The target is the chaperone NapD from Vibrionaceae.

Target sequence: MNEYHVSSLVVHAAAEQIESVTSEIEKIPGAEVPASSEVGKLVVVIEGESRGGLLDKFEQIKALPGVLAATLVFHQVEEEEPDNALEGVGQ

Starting nanobody binder, numbered sequentially: QLQLVESGGGLVQAGGSMRLSCAASGFIGFHDMGWHRQAPGKQRELVAKIFLDVTSYDDSVKGRFTISRDNTKNTVYLQMNSLKVEDTAVYYCAATERRYGRSYDYWGQGTQVTVSS

Co-folded model of the target and the binder:
Amino acid sequence: MNEYHVSSLVVHAAAEQIESVTSEIEKIPGAEVPASSEVGKLVVVIEGESRGGLLDKFEQIKALPGVLAATLVFHQVEEEEPDNALEGVGQ
Amino acid sequence: QLQLVESGGGLVQAGGSMRLSCAASGFIGFHDMGWHRQAPGKQRELVAKIFLDVTSYDDSVKGRFTISRDNTKNTVYLQMNSLKVEDTAVYYCAATERRYGRSYDYWGQGTQVTVSS
């Protein structure tokens, strides 16, 4: 497995449930909440080794009590650098 | 590697305004960006953050400072209004990049802000 996935989400939570939603998200392996606002707008970053695993985490976040909406904003796939071994090397 | 360069610091009288700029060497639209400050004899503290369109501020600067970002110029700003002597510090721009399950922090060299009364 040579892939690593990172996605950033904007999550809207009910204002009175910001702390509980944040706590539940941070229990999910590979998920964190690096930014939040007092009106319930959260930036959530999820990471994993497969697209399917990320999708599962995204759906889990959408289903949390107090989550009103979740939107994927940015998705990045990182691969190991096997092709970098060819730099400056002829055949 | 992302490089950050702060500018706009200097001497200002209390009650005045100043805008700091942080120029990045590359695209920062998806980075967790922040301004930190360190006053003499104190620990460095977070002042303001912007990640995507979500901003947050330390309580000591709410209502006076505004963080913003211009992605076409790869620049983050800190607008500082109603400055107080207590805002005197070196201000640092910071960025966090997440790759391969790791976080990489990038820091500028800092710009001095001195507020006189």
């Amino acid at each position: 497995m040579n892939e690593y996935h990172v996605s950033s989400l904007v999550v809207h939570a009910a204002a009175e449930q910001i702390e509980s939603v944040t706590s539940e998200i941070e229990k999910i392996p590979g998920a964190e909440v690096p930014a939040s606002s007092e009106v319930g707008k959260l930036v959530v970053v999820i990471e994993g080794e497969s697209r399917g695993g990320l999708l599962d985490k995204f759906e889990q976040i959408k289903a949390l009590p107090g989550v009103l909406a979740a939107t994927l904003v940015f998705h990045q796939v990182e691969e190991e650098e096997p092709d970098n071994a060819l730099e400056g090397v002829g055949q | 590697q992302l490089q950050l360069v702060e500018s706009g610091g200097g001497l200002v009288q209390a009650g005045g305004s100043m805008r700091l700029s942080c120029a990045a060497s590359g695209f920062i639209g998806f980075h967790d960006m922040g301004w930190h400050r360190q006053a003499p004899g104190k620990q460095r503290e977070l002042v303001a953050k912007i990640f995507l369109d979500v901003t947050s501020y330390d309580d000591s600067v709410k209502g006076r400072f505004t963080i913003s970002r211009d992605n076409t110029k790869n620049t983050v700003y800190l607008q500082m209004n109603s400055l107080k002597v207590e805002d005197t510090a070196v201000y640092y721009c910071a960025a966090t990049e997440r790759r391969y399950g790791r976080s990489y922090d990038y820091w500028g060299q800092g710009t001095q802000v001195t507020v006189s009364s």

All structures and binding effects described here are computed predictions, and none has been measured.

## Mutant 1: G101A

Problem: If we make G101A in the binder, do we lose affinity?

Solution: Yes, predicted affinity falls steeply relative to the starting nanobody, our first parent sequence. G101 in CDR3 only grazes target Y4 and E47, yet with alanine the binder has no reliable placement. Such light contacts do not explain the loss; the loop may need the backbone freedom of glycine.

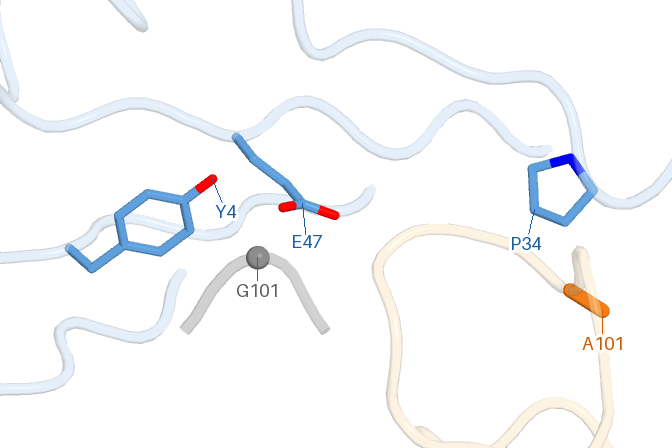
G101A overlaid on the parent pose near target Y4, P34 and E47, with the old residue gray, the new one orange and target residues blue. In every panel, a dashed line is a polar contact in that particular model; a bond that most other predictions lack is treated as absent in the text.

## Mutant 2: D53W

Problem: Choose one label for the binder substitution D53W: beneficial, detrimental, or neutral.

Solution: Detrimental, by a large predicted margin. D53 in CDR2 forms a salt bridge with K41 on a target strand. Tryptophan replaces the negative charge with a bulky ring system, and no dependable binding mode emerges. Either the lost charge or the added size could be responsible.

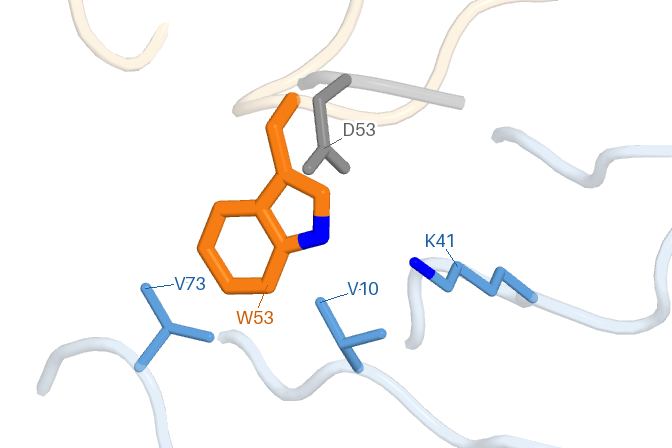
D53W beside target V10, K41 and V73.

## Mutant 3: V54S

Problem: Say whether V54S in the binder raises binding.

Solution: It doesn't; it greatly lowers predicted binding. V54 in CDR2 nestles against target A35, S36, K41 and V43, whereas the serine mutant cannot be placed with confidence. A small polar side chain probably covers this patch of strands less well than the two methyl groups of valine.

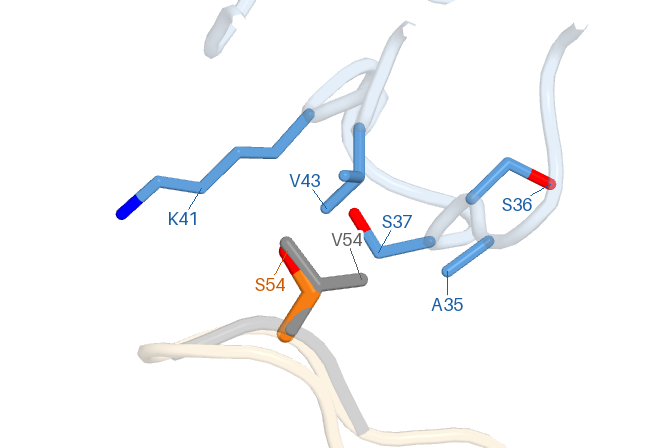
V54S overlaid on the parent pose, with target A35, S36, K41 and V43.

## Mutant 4: V54L

Problem: Should the V54L binder bind the target worse than the parent sequence?

Solution: Yes, it is expected to bind far worse. Leucine is hydrophobic like valine, but the fit against target A35, S36, K41 and V43 gives way to an uncertain pose. Taken with the serine result, this suggests that the site selects for the compact, beta-branched shape of valine as well as its nonpolar character.

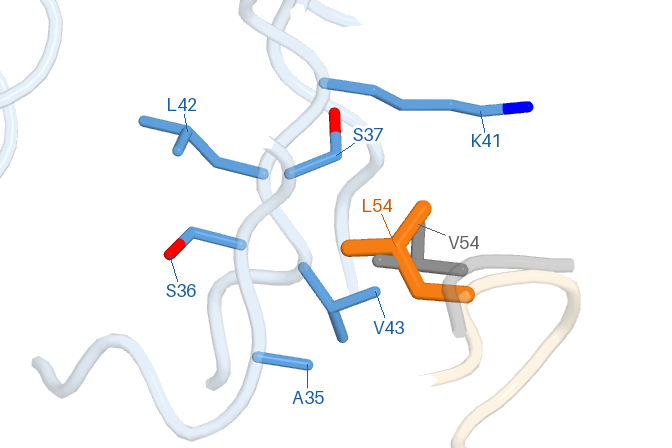
V54L among target A35, S36, K41 and V43.

## Mutant 5: D32E and L52F

Problem: Is the binder with D32E and L52F predicted to bind the target more strongly?

Solution: Yes, it is predicted to bind more strongly, and both substitutions enter the parent sequence. In CDR2, L52 rests on target V43 and V73; phenylalanine keeps both and also reaches S8 and F74. In CDR1, residue 32 merely brushes target P34 before and after. Binder R98 also gains packing against target E32. Wider coverage by the aromatic ring is a plausible reason for the gain, although neither substitution is tested alone.

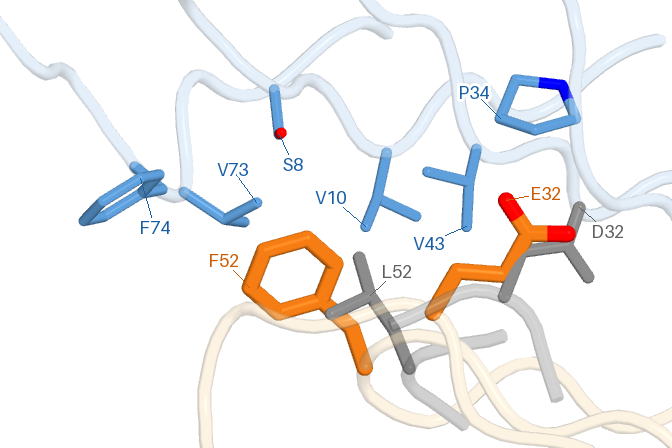
L52F and D32E with target S8, P34, V43, V73 and F74.

## Mutant 6: D53L and Y100R

Problem: Tell me what D53L with Y100R does to the binder's affinity for the target.

Solution: The pair lowers predicted affinity sharply. Leucine cannot form the salt bridge from D53 to target K41. In CDR3, arginine replaces a tyrosine that lies along target E78, E79, E80 and P82 and hydrogen bonds to the E79 backbone. A positive charge might seem suited to those glutamates, but the mutant has no trustworthy pose, and the two effects cannot be separated.

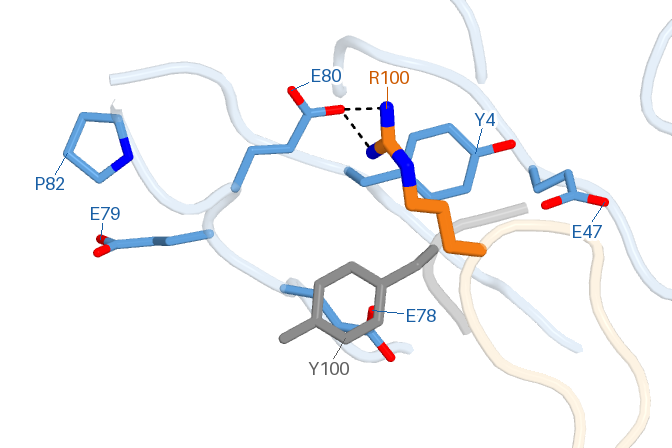
Y100R near target E78, E79, E80 and P82.

## Mutant 7: R99V

Problem: If we make R99V in the binder, do we lose affinity?

Solution: No, we gain predicted affinity, and V99 joins the parent sequence. R99 in CDR3 leans on target E78, while valine only skims target V6 and E47. The larger change is next door: binder Y100 leaves target E78, settles against E47 and G48, and hydrogen bonds to E49. Binder R98 loses its packing against target E32. Valine probably helps indirectly, by favoring a loop shape that repositions the tyrosine.

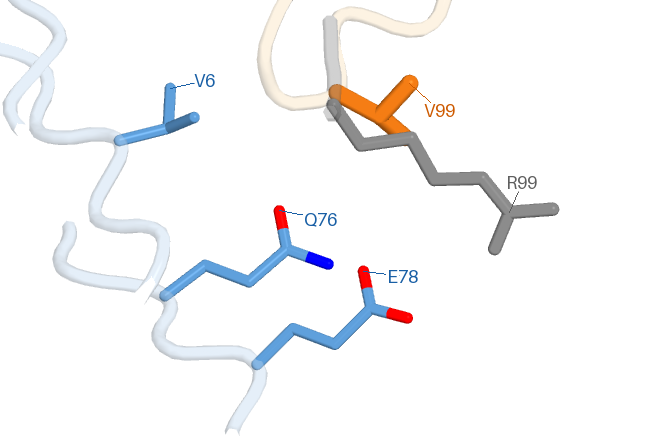
R99V with target V6, Q76 and E78.

## Mutant 8: F52W and D53Q

Problem: Choose one label for the binder pair F52W and D53Q: beneficial, detrimental, or neutral.

Solution: Strongly detrimental in the prediction, with no well-defined complex. Tryptophan may be too large for the place F52 occupies against target S8, V43, V73 and F74. Glutamine is polar but lacks the charge that pairs D53 with target K41. Either CDR2 substitution could account for the loss.

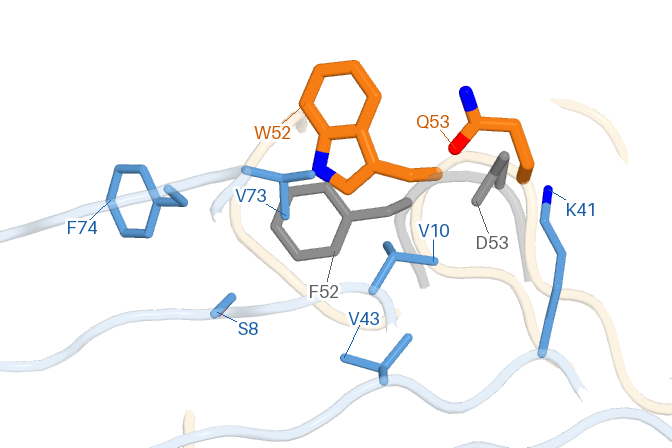
F52W and D53Q overlaid on the parent pose, with target S8, K41, V43, V73 and F74.

## Mutant 9: F30Y and V99A

Problem: Say whether F30Y with V99A in the binder raises binding.

Solution: It doesn't; computed binding drops a long way. In CDR1, tyrosine lies against target F74 just as F30 does. A99 has no lasting contact in place of valine's light touch on target V6 and E47, and binder Y100 loses its packing against target E47 and G48 and its hydrogen bond to E49. Alanine may fail to support the loop, though a cost from the new hydroxyl at position 30 cannot be excluded.

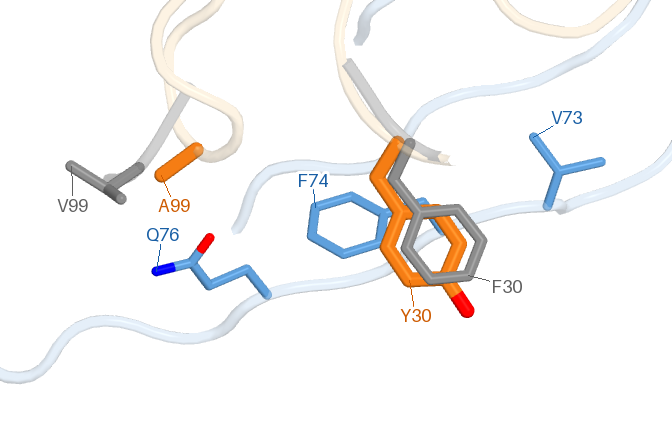
V99A and F30Y near target V73, F74 and Q76, with the parent overlaid on the mutant pose.

## Mutant 10: Y100A and R102L

Problem: Should the binder carrying Y100A and R102L bind worse than the parent sequence?

Solution: Yes, modelled binding is much worse. Y100 spreads across target Y4, V6, E47, G48 and E49, hydrogen bonding to E49, whereas alanine makes only glancing contact with target Y4 and E78. Binder residue 102, also in CDR3, has no persistent contact in either form. Losing the ring and its hydroxyl is a likely cause, but R102L may contribute.

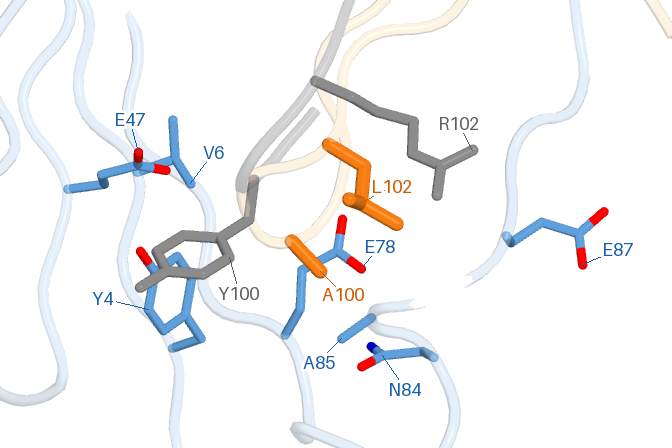
Y100A and R102L with target Y4, V6, E47 and E78.

## Mutant 11: R98Y and V99R

Problem: Is the binder with R98Y and V99R predicted to bind more strongly?

Solution: No, it is predicted to bind more weakly. At CDR3 position 98, tyrosine preserves the packing against target P34 and V45 but gives up the salt bridge to target E32. R99 trades valine's faint contacts for a salt bridge to target E78, while binder Y100 loses its packing against target E49. The new charge pair apparently does not repay the combined losses.

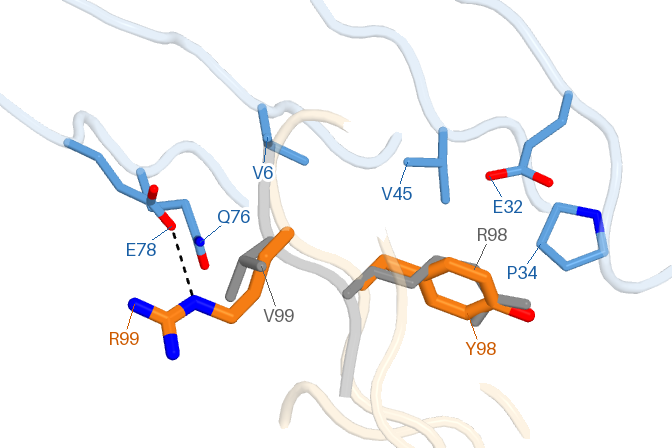
R98Y and V99R with target E32, P34, V45 and E78.

## Mutant 12: F51Q and S56G

Problem: Tell me what F51Q with S56G does to the binder's affinity.

Solution: The pair greatly lowers expected affinity and leaves the pose unresolved. In CDR2, F51 covers a nonpolar patch of target P34, A35, V43 and V45, while S56 hardly reaches target S36. Polar glutamine is probably a poor match for that patch, and glycine may also loosen the backbone.

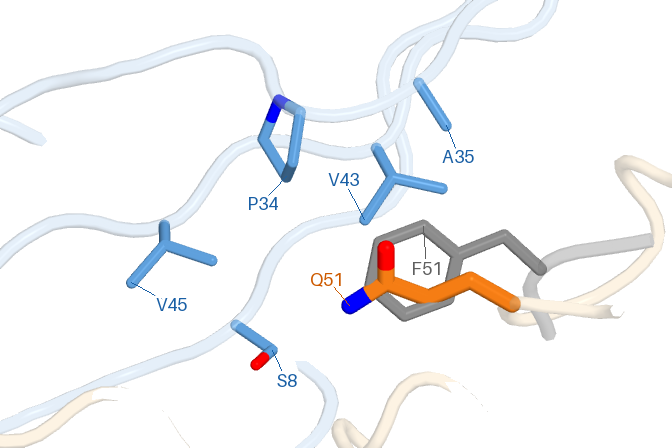
F51Q facing target P34, A35, V43 and V45.

## Mutant 13: D53Y

Problem: If we make D53Y in the binder, do we lose affinity?

Solution: Yes, predicted affinity falls heavily, and no convincing pose remains. The tyrosine hydroxyl can form hydrogen bonds, but it cannot reproduce the salt bridge to target K41. As with tryptophan, the missing negative charge is a reasonable explanation.

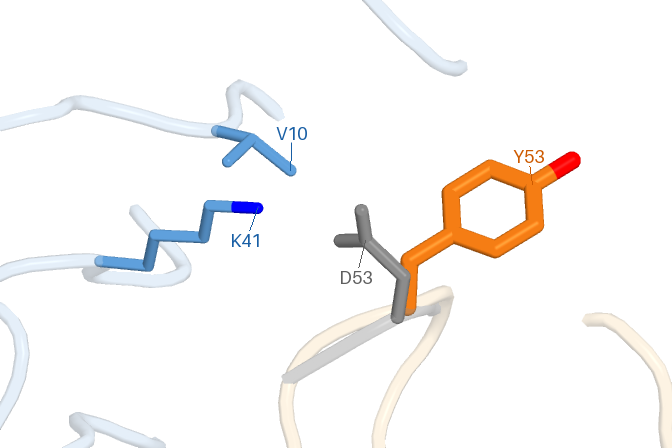
D53Y beside target V10 and K41.

## Mutant 14: D105Q

Problem: Choose one label for the binder substitution D105Q: beneficial, detrimental, or neutral.

Solution: Beneficial, according to the prediction, so Q105 is carried into the parent sequence. Neither aspartate nor glutamine at this CDR3 position touches the target consistently, so the contacts do not explain the gain. Removing a negative charge might ease the approach to an acidic target, but that is conjecture.

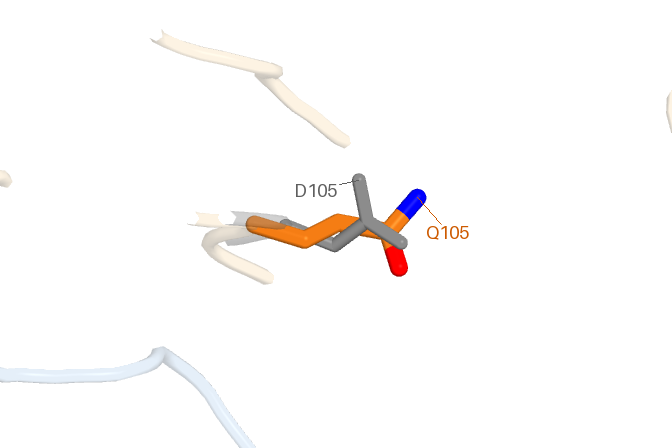
D105Q, with no target residue close enough to be drawn.

## Mutant 15: D53P

Problem: Say whether D53P in the binder raises binding.

Solution: It doesn't; it lowers modelled binding severely. Proline exchanges the salt bridge to target K41 for contact with target V10, and the binder moves. Binder F27 now meets target F74 and Q76, and binder F30 reaches target V6. However, binder K49 loses its hydrogen bond to the backbone of target P34, and binder F52 leaves target S8 and V43. This fits the idea that D53 helps hold CDR2 in register.

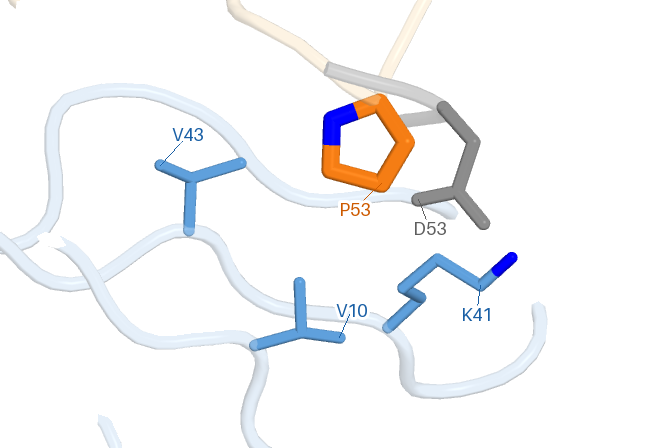
D53P with target V10, K41 and V43.

## Mutant 16: V99Y

Problem: Should the V99Y binder bind the target worse than the parent sequence?

Solution: Yes, it is predicted to bind far worse. In the current parent, V99 sits against target P82; tyrosine lies against E78 instead. Binder Y100 picks up target E81 but loses E47, G48 and the hydrogen bond to E49. The same losses accompany alanine in mutant 9, which suggests that position 99 matters through its influence on its neighbor.

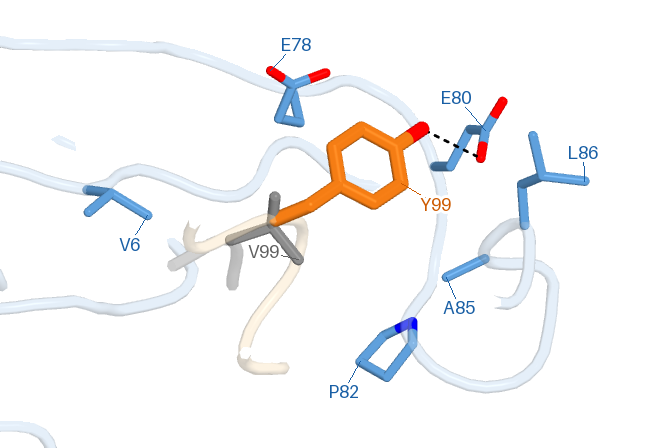
V99Y near target V6, E78, E80 and P82.

## Mutant 17: Y100E

Problem: Is the Y100E binder predicted to bind the target more strongly?

Solution: No, its computed binding is much weaker, and its placement is uncertain. Y100 contacts target Y4, E47, G48, E49 and P82, with a hydrogen bond to E49. Glutamate removes the aromatic surface and would bring a negative charge close to target E47 and E49, so lost packing and repulsion probably both contribute.

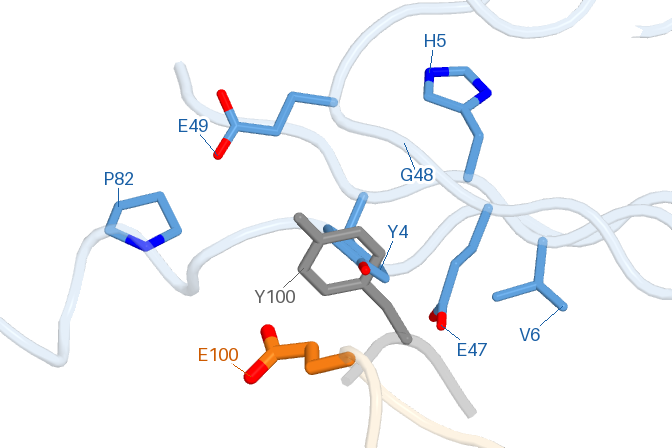
Y100E among target Y4, E47, G48, E49 and P82.

## What the target wants

The best design is mutant 14, which carries D32E, L52F, R99V and D105Q. It has a confidently modelled interface and is predicted to bind far better than the starting nanobody.

Final sequence: QLQLVESGGGLVQAGGSMRLSCAASGFIGFHEMGWHRQAPGKQRELVAKIFFDVTSYDDSVKGRFTISRDNTKNTVYLQMNSLKVEDTAVYYCAATERVYGRSYQYWGQGTQVTVSS

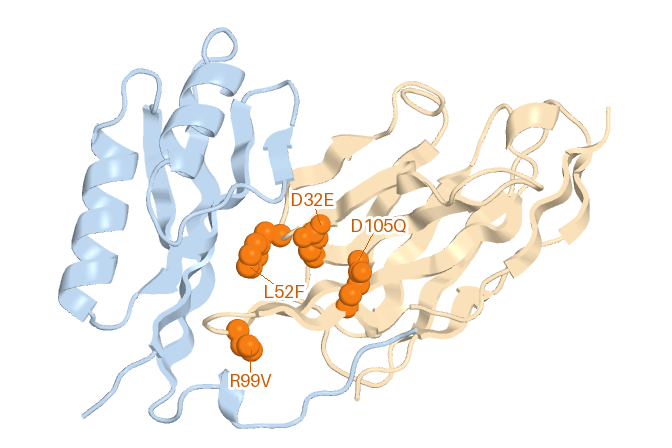
The final complex, with the target pale blue, the binder pale orange and side chains that differ from the start as orange spheres.

The predictions favor a CDR2 that lays well-fitted hydrophobic side chains across the target's strands around V43: phenylalanine at binder positions 51 and 52, and valine at 54. Between them, they favor aspartate at 53, paired with target K41. Every mutant that replaces this aspartate fares far worse.

In CDR3, they favor arginine at 98 to pair with target E32, valine at 99, tyrosine at 100 to reach target E47 through E49, and glycine at 101, whose backbone hydrogen bonds to target E47 in the final design. Glutamine is preferred to aspartate at binder position 105, for reasons that remain unclear. Binder F30, K49 and K62 add contacts with target F74, P34 and E38, respectively, though none is tested alone.

The predictions argue against removing the charge at binder position 53, using serine or leucine at 54, placing a large side chain at 99 or an acid at 100, and adding even a methyl group at 101.